The target is a cyclin-dependent kinase regulatory subunit from a bilaterian animal: MSKDIYYSDKYYDEQFEYRHVVLPKELVKMVPKTHLMTEAEWRSIGVQQSRGWIHYMIHKPEPHILLFRRPKTD

The starting binder is a nanobody, numbered sequentially along its chain: QVQLQESGGGLVQAGGSLRLSCAASGRISDDDAMGWFRQAPGKEREFVTAIIWGIGGTNYADSVKGRFTISRDNAKNTAYLQMNSLKPEDTAVYYCAGGSFLYLRAPERYPYWGQGTQVTVSS

The predicted pose of the binder on its target:
């Protein structure tokens, strides 16, 4: 299950660290098209990552690519 | 459809600086990444850094963190690599690459490559 979800390397600007997660076809229909997911929602889909990640943008061309960011800990 | 051309390579003493440019012909979308890779004689091509064109997010190899800075100028369709505190082990051909933001560190995921520019750091 978790092997089918791709977790990208992190990338950074001055304020945030970022990552994207690519869902397999089977999970795409579980992604809301009109609102950003809460932590409970993306965990319920099967995304496994530490606390604090915010689903900050819907990637409309390919909505199964989930875009996350969180404040840098420095 | 995108052509990439590096410039700015050369010979520099250890501790010195160089700035590489990568000019792109054609359109770069917000979902594209521009990466820098390098290859020393007898070694495999290795990831140096990449920038995501739209948001400007960056990723650096551990060996260059704090010494190298990637940036881009959207109006000029150009990415830059500022290399400071250069060491002899930085000697390599440096390649600019263009591709999707999805796989920043993987050279096989970049369809577009420049010809390379030589950087030589003397001790």
């Amino acid at each position: 299950m978790s092997k089918d979800i791709y977790y990208s390397d992190k990338y950074y600007d001055e304020q945030f660290e970022y990552r994207h997660v690519v869902l397999p076809k089977e999970l795409v229909k579980m992604v809301p098209k009109t609102h950003l997911m809460t932590e409970a929602e993306w965990r319920s889909i099967g995304v496994q990552q530490s606390r604090g990640w915010i689903h900050y943008m819907i990637h409309k061309p390919e909505p199964h690519i989930l875009l996350f960011r969180r404040p840098k800990t420095d | 459809q995108v052509q990439l051309q590096e410039s700015g390579g050369g010979l520099v003493q250890a501790g010195g600086s160089l700035r590489l440019s990568c000019a792109a012909s054609g359109r770069i979308s917000d979902d594209d990444a521009m990466g820098w890779f390098r290859q020393a004689p007898g070694k495999e091509r290795e990831f140096v850094t990449a920038i995501i064109w739209g948001i400007g997010g960056t990723n650096y190899a551990d060996s260059v963190k704090g010494r190298f800075t990637i940036s881009r100028d959207n109006a000029k369709n150009t990415a830059y690599l500022q290399m400071n505190s250069l060491k002899p082990e930085d000697t390599a051909v440096y390649y600019c690459a263009g591709g999707s933001f999805l796989y920043l560190r993987a050279p096989e995921r970049y369809p577009y490559w420049g010809q390379g520019t030589q950087v030589t750091v003397s001790s």

The site is a patch of strands and loops rich in aromatic side chains. The target's strands supply Y18, H20, V22, I65 and L67, and its loops add Y6, the stretch from D9 to D13, Y56, H59 and E62. The nanobody's CDR2 lies against target Y11 and its neighbors, while CDR3 reaches across Y6, Y11 and the area around H20. All structures and binding effects here are computed rather than measured, so they may be mistaken.

Substitutions are always in the binder, and each mutant is built on the running best and compared with it. We begin with I55R in CDR2, where the isoleucine rests against target Y11 and Y18. Computed against the starting design, the result is flat for binding. The arginine only grazes target Y11 and Y56, so the isoleucine's packing seems dispensable here. The running best keeps I55.

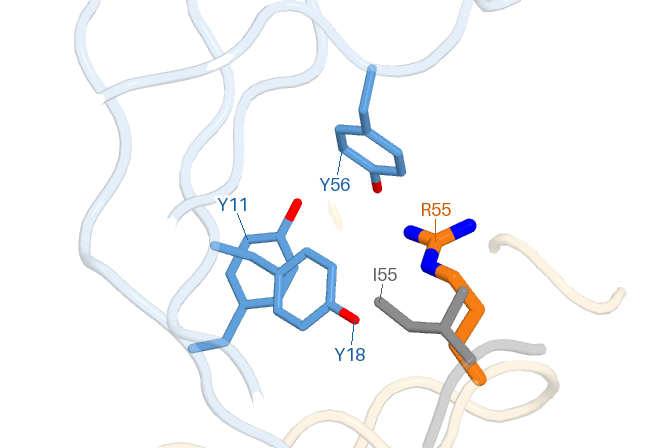
I55R near target Y11, Y18 and Y56, with the old side chain in gray, the new one in orange and the target's residues in blue. In every panel, a dashed line is a polar contact in that particular model; the discussion ignores those that don't recur across predictions.

L102W enlarges a CDR3 leucine that sits against target H20 and I65 and hydrogen-bonds to H20 through its backbone. Adding it should make binding weaker. The tryptophan keeps those contacts, reaches target H59 and L67, and hydrogen-bonds to E62. However, binder F101 loses target L67 and picks up Y11, suggesting that the big ring crowds its neighbor out of place. The leucine stays.

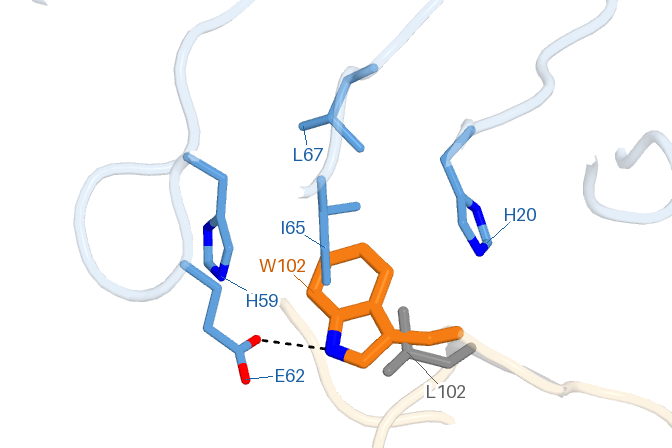
L102W among target H20, H59, E62, I65 and L67.

R105H replaces a CDR3 arginine that only brushes target D9. Per the model, it probably leaves recognition of the target intact. The histidine settles against D9, but the closer contact brings no evident gain and is not adopted.

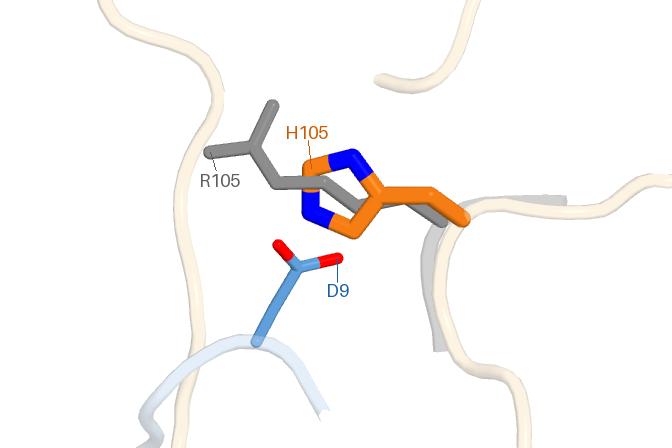
R105H beside target D9.

The next mutant pairs I52D, at a CDR2 isoleucine lying against target Y11, with R105T, at the arginine near D9. Predicted affinity is sharply reduced. The model cannot place this binder reliably, so there are no new contacts to read. A carboxylate may be a poor partner for the tyrosine ring, but either substitution could be responsible. Both are dropped.

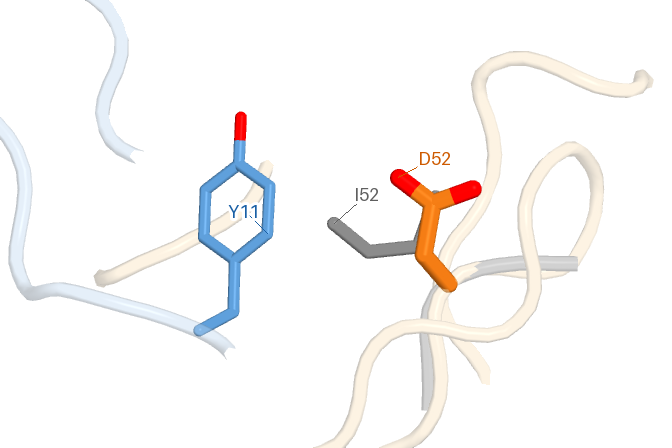
I52D near target Y11, with the mutant laid onto the earlier design's pose.

G57V adds a branched side chain where a CDR2 glycine skims target Y11 and Y12, and R105K shortens the basic residue near D9. The pair is expected to weaken binding greatly. Again no dependable complex emerges, and neither is kept. Valine might be awkward in this part of the loop, though its effect cannot be separated from the lysine's.

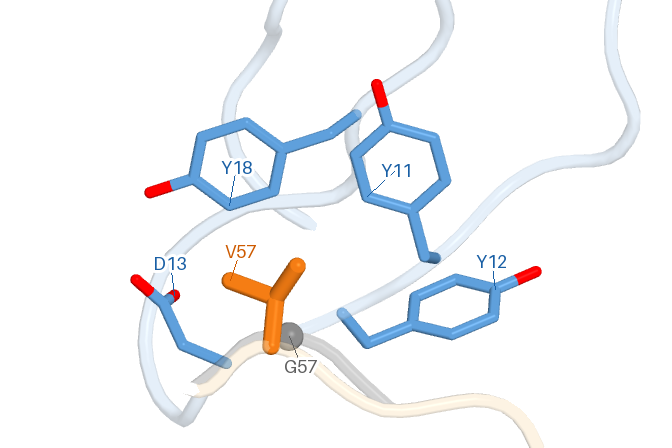
G57V near target Y11, Y12, D13 and Y18.

F101L and L104F swap ring and aliphatic side chains within CDR3. The phenylalanine lies against target H20, H59 and L67, and the leucine against Y11. In the computed comparison, the exchange is negative for binding. L101 touches only H20, now with a backbone hydrogen bond. F104 covers target D9 and Y11, and binder D31 gains a hydrogen bond to H59. Lost coverage at 101 plausibly outweighs these additions, and the running best stands.

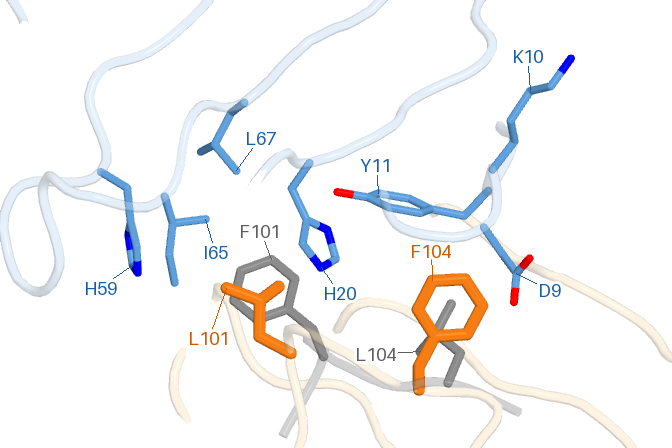
F101L and L104F with target D9, K10, Y11, H20, H59, I65 and L67.

D31F puts a ring on a CDR1 position that scarcely meets target H59, while Y103F removes the hydroxyl from a CDR3 tyrosine resting on target Y6. Together they should make binding much weaker. With no trustworthy pose, we cannot tell whether the added bulk or the missing hydroxyl matters more. Neither goes forward.

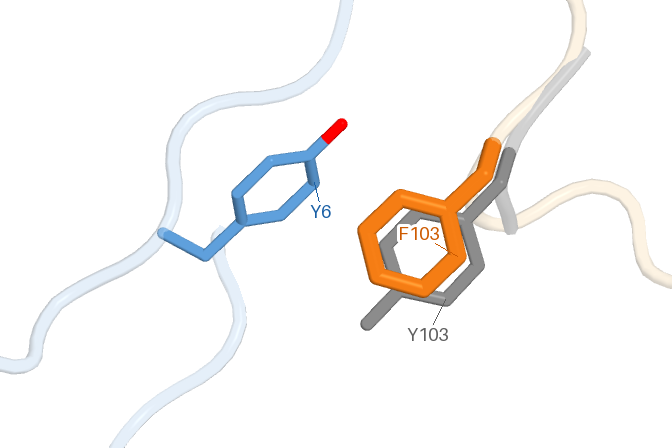
Y103F beside target Y6.

G57A adds a single methyl group to the glycine that skims target Y11 and Y12. According to the model, it probably enhances recognition. The alanine nestles against target Y11, Y12 and Y18, apparently filling a small gap among the tyrosines, and it may also steady the loop. This mutant becomes the running best.

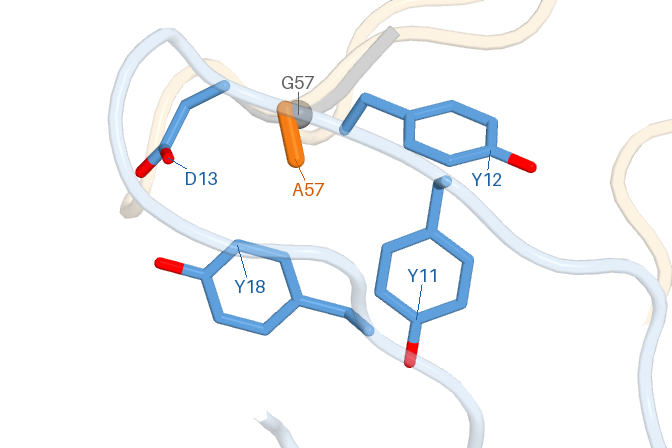
G57A among target Y11, Y12, D13 and Y18.

In that design, binder D31 lies against target H59, and R105 forms a salt bridge with target D9. D31Y and R105Y turn both into tyrosines. Modelled affinity falls steeply. The rings touch the same two partners, but the salt bridge is gone. That loss or the extra bulk could be the cause, and both substitutions are set aside.

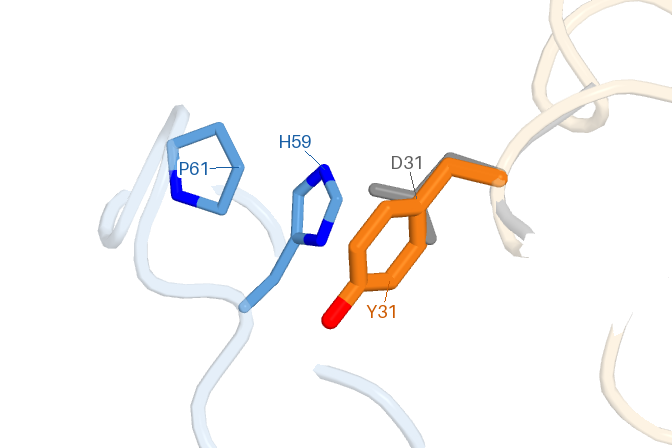
D31Y near target H59 and P61.

I52A and F101L trim two hydrophobic residues, the first touching target Y11 and the second H20, H59 and L67. They are expected to weaken binding substantially. A52 still reaches Y11, but L101 is left with only a backbone hydrogen bond to H20. The missing ring is a likely contributor, though the smaller residue at 52 may cost something too. The running best is unchanged.

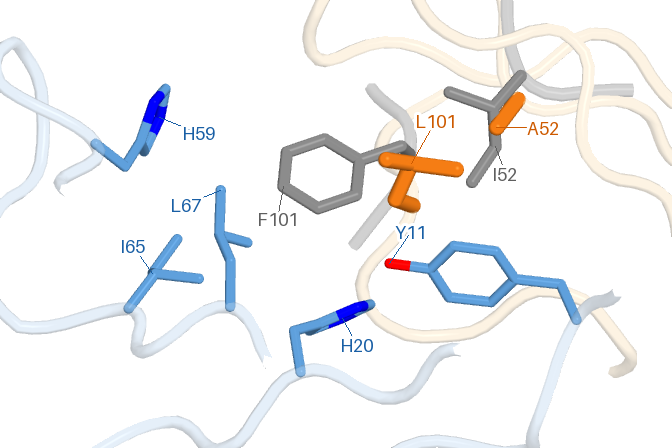
F101L and I52A with target Y11, H20, H59, I65 and L67.

D31S shrinks the aspartate against target H59, and L102T replaces the leucine that contacts H20 and I65. Computed against the running best, this pair is positive for binding. S31 hardly meets H59, and T102 keeps the backbone hydrogen bond to H20 while giving up the leucine's packing. The contacts don't explain the gain, and neither substitution can claim it alone. Both are carried forward.

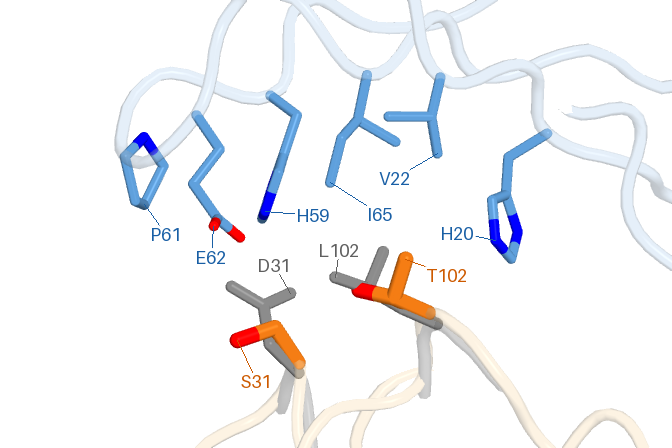
L102T and D31S with target H20, V22, H59, P61, E62 and I65.

G56S changes a CDR2 glycine at the fringe of target Y12, and R105Y replaces the arginine paired with D9. Adding them should make binding far weaker. The serine remains marginal, the tyrosine leans on D9, and binder L104 loses target Y11. Both mutants containing Y105 fare badly in the predictions, hinting that this ring disturbs CDR3, although it is never tested alone. Neither substitution is retained.

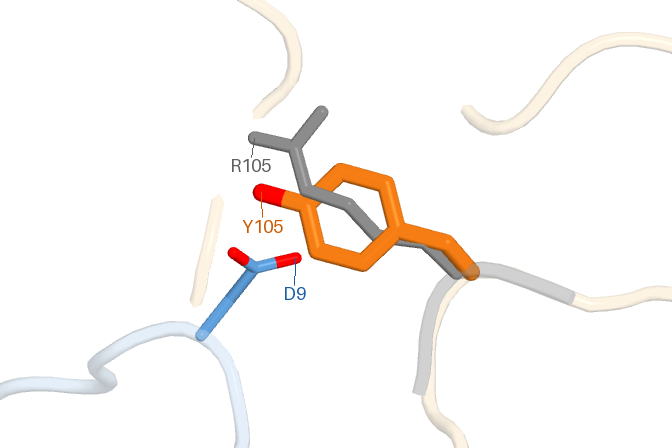
R105Y beside target D9.

A57P alters the alanine among target Y11, Y12 and Y18, and F101L replaces the ring now spanning H20, H59, I65 and L67. Per the model, they probably impair recognition severely. Proline keeps the alanine's partners, but L101 loses I65 and L67 despite making its backbone bond to H20. Binder I55 shifts from target Y11 to Y56 and M57, and S31 hydrogen-bonds to H59. Reduced coverage at 101 is again a suspect, as is proline's constraint on CDR2, and the pair is discarded.

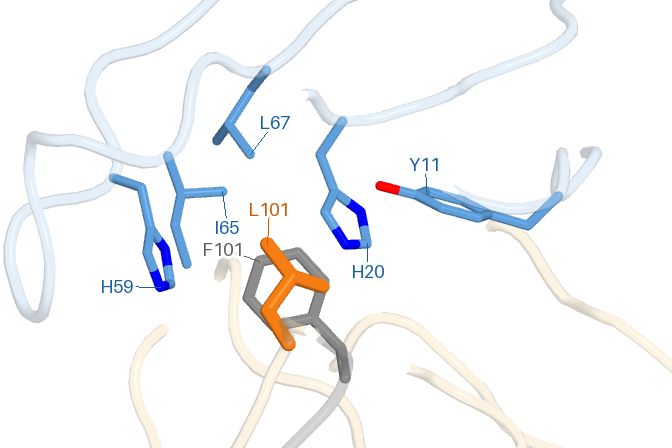
F101L with target Y11, H20, H59, I65 and L67.

L104F enlarges the leucine on target Y11, while R105G removes the side chain that makes the D9 salt bridge. Predicted affinity improves. F104 spreads across target D9, Y11 and H20, and G105 has no lasting contact. The ring may provide a broader fit, with glycine giving the loop freedom to seat it, but the two effects are not separated. The salt bridge is evidently not essential in this setting, and both substitutions join the running best.

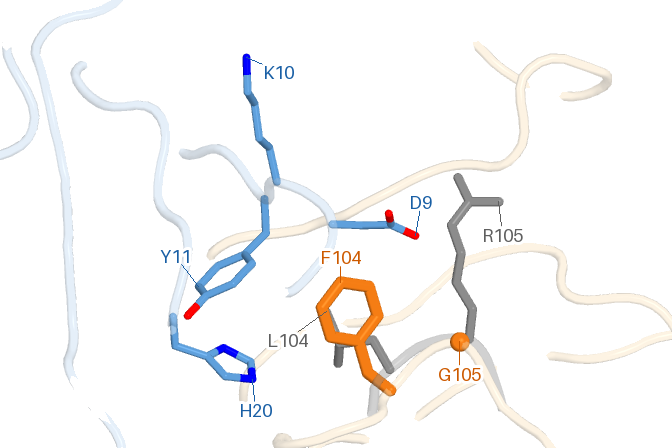
L104F and R105G with target D9, K10, Y11 and H20.

T58N changes a CDR2 residue whose backbone hydrogen-bonds to that of target Y12, and F101K replaces the ring on H20, H59 and L67. The combination is expected to weaken binding drastically. No convincing pose is found. A charged lysine seems ill suited to that partly hydrophobic surface, though the asparagine may share the blame. Both are left behind.

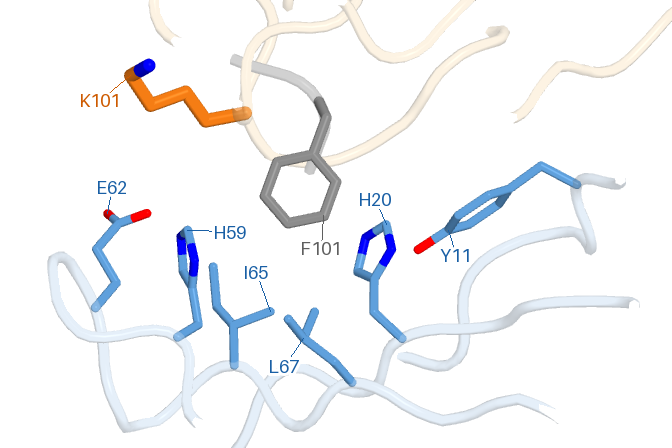
F101K near target Y11, H20, H59, E62, I65 and L67, with the mutant laid onto the earlier design's pose.

S31N lengthens the serine just within reach of target H59, and N59S shortens a binder asparagine that hydrogen-bonds to the backbone of target K10. The computed result is neutral for binding. N31 meets target H59, S59 preserves the K10 bond and touches Y11, and binder T102 picks up I65. Either small polar residue seems able to serve K10, but the added contacts bring no clear benefit, so the running best holds.

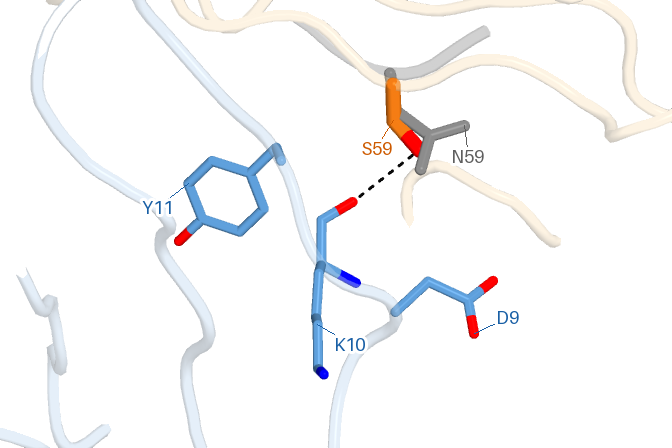
N59S near target D9, K10 and Y11.

F104W expands the ring lying across target D9, Y11 and H20. It should make binding much weaker. Tryptophan retains only Y11. Binder F101 gains target Y11 and T58 gains a hydrogen bond to the Y12 backbone, but I55 loses Y11 and N59 loses its bond to K10. The indole appears too large to sit here without rearranging both loops, and the phenylalanine stays.

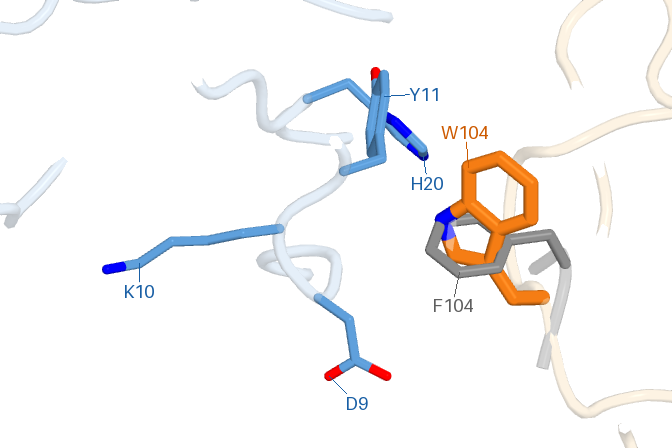
F104W with target D9, K10, Y11 and H20.

The best design overall carries D31S, G57A, L102T, L104F and R105G. It is predicted to bind far better than the start, with a confidently modelled interface: QVQLQESGGGLVQAGGSLRLSCAASGRISDSDAMGWFRQAPGKEREFVTAIIWGIGATNYADSVKGRFTISRDNAKNTAYLQMNSLKPEDTAVYYCAGGSFTYFGAPERYPYWGQGTQVTVSS

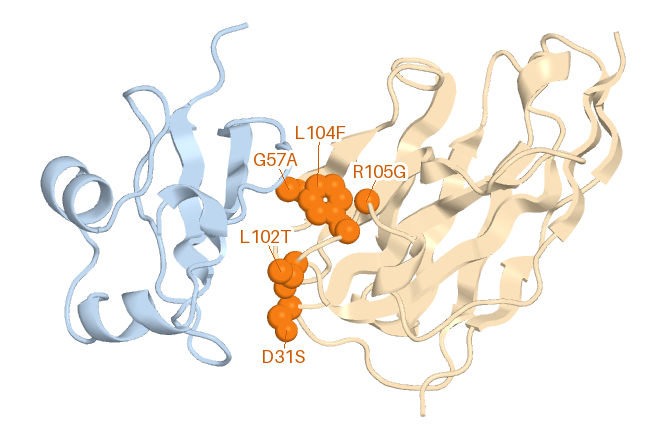
The whole final complex, with the target in pale blue, the binder in pale orange and side chains that differ from the start as orange spheres.

The predictions favor a binder that surrounds target Y11 with well-sized hydrophobic side chains, here I52, I55, A57 and F104. Alanine at 57 has the clearest support, as the only predicted gain from a lone substitution. In CDR3, they favor phenylalanine at 101 over target H20, H59 and L67, and phenylalanine at 104 across D9, Y11 and H20, accompanied by glycine at 105. Binder Y103 remains on target Y6. Hydrogen bonds complete the interface, from the backbones of binder T58 and T102 to target Y12 and H20, and from a small polar residue at binder position 59 to the K10 backbone. Small residues suit 31 and 102, at least together.

The clearest thing to avoid is tryptophan at 102 or 104. Replacing F101, putting aromatics at 31 or tyrosine at 105, shrinking or charging I52, and using valine or proline at 57 are also disfavored, though only on the evidence of paired substitutions. In these models, a side chain that fits without displacing its neighbors matters more than one that simply touches more of the target.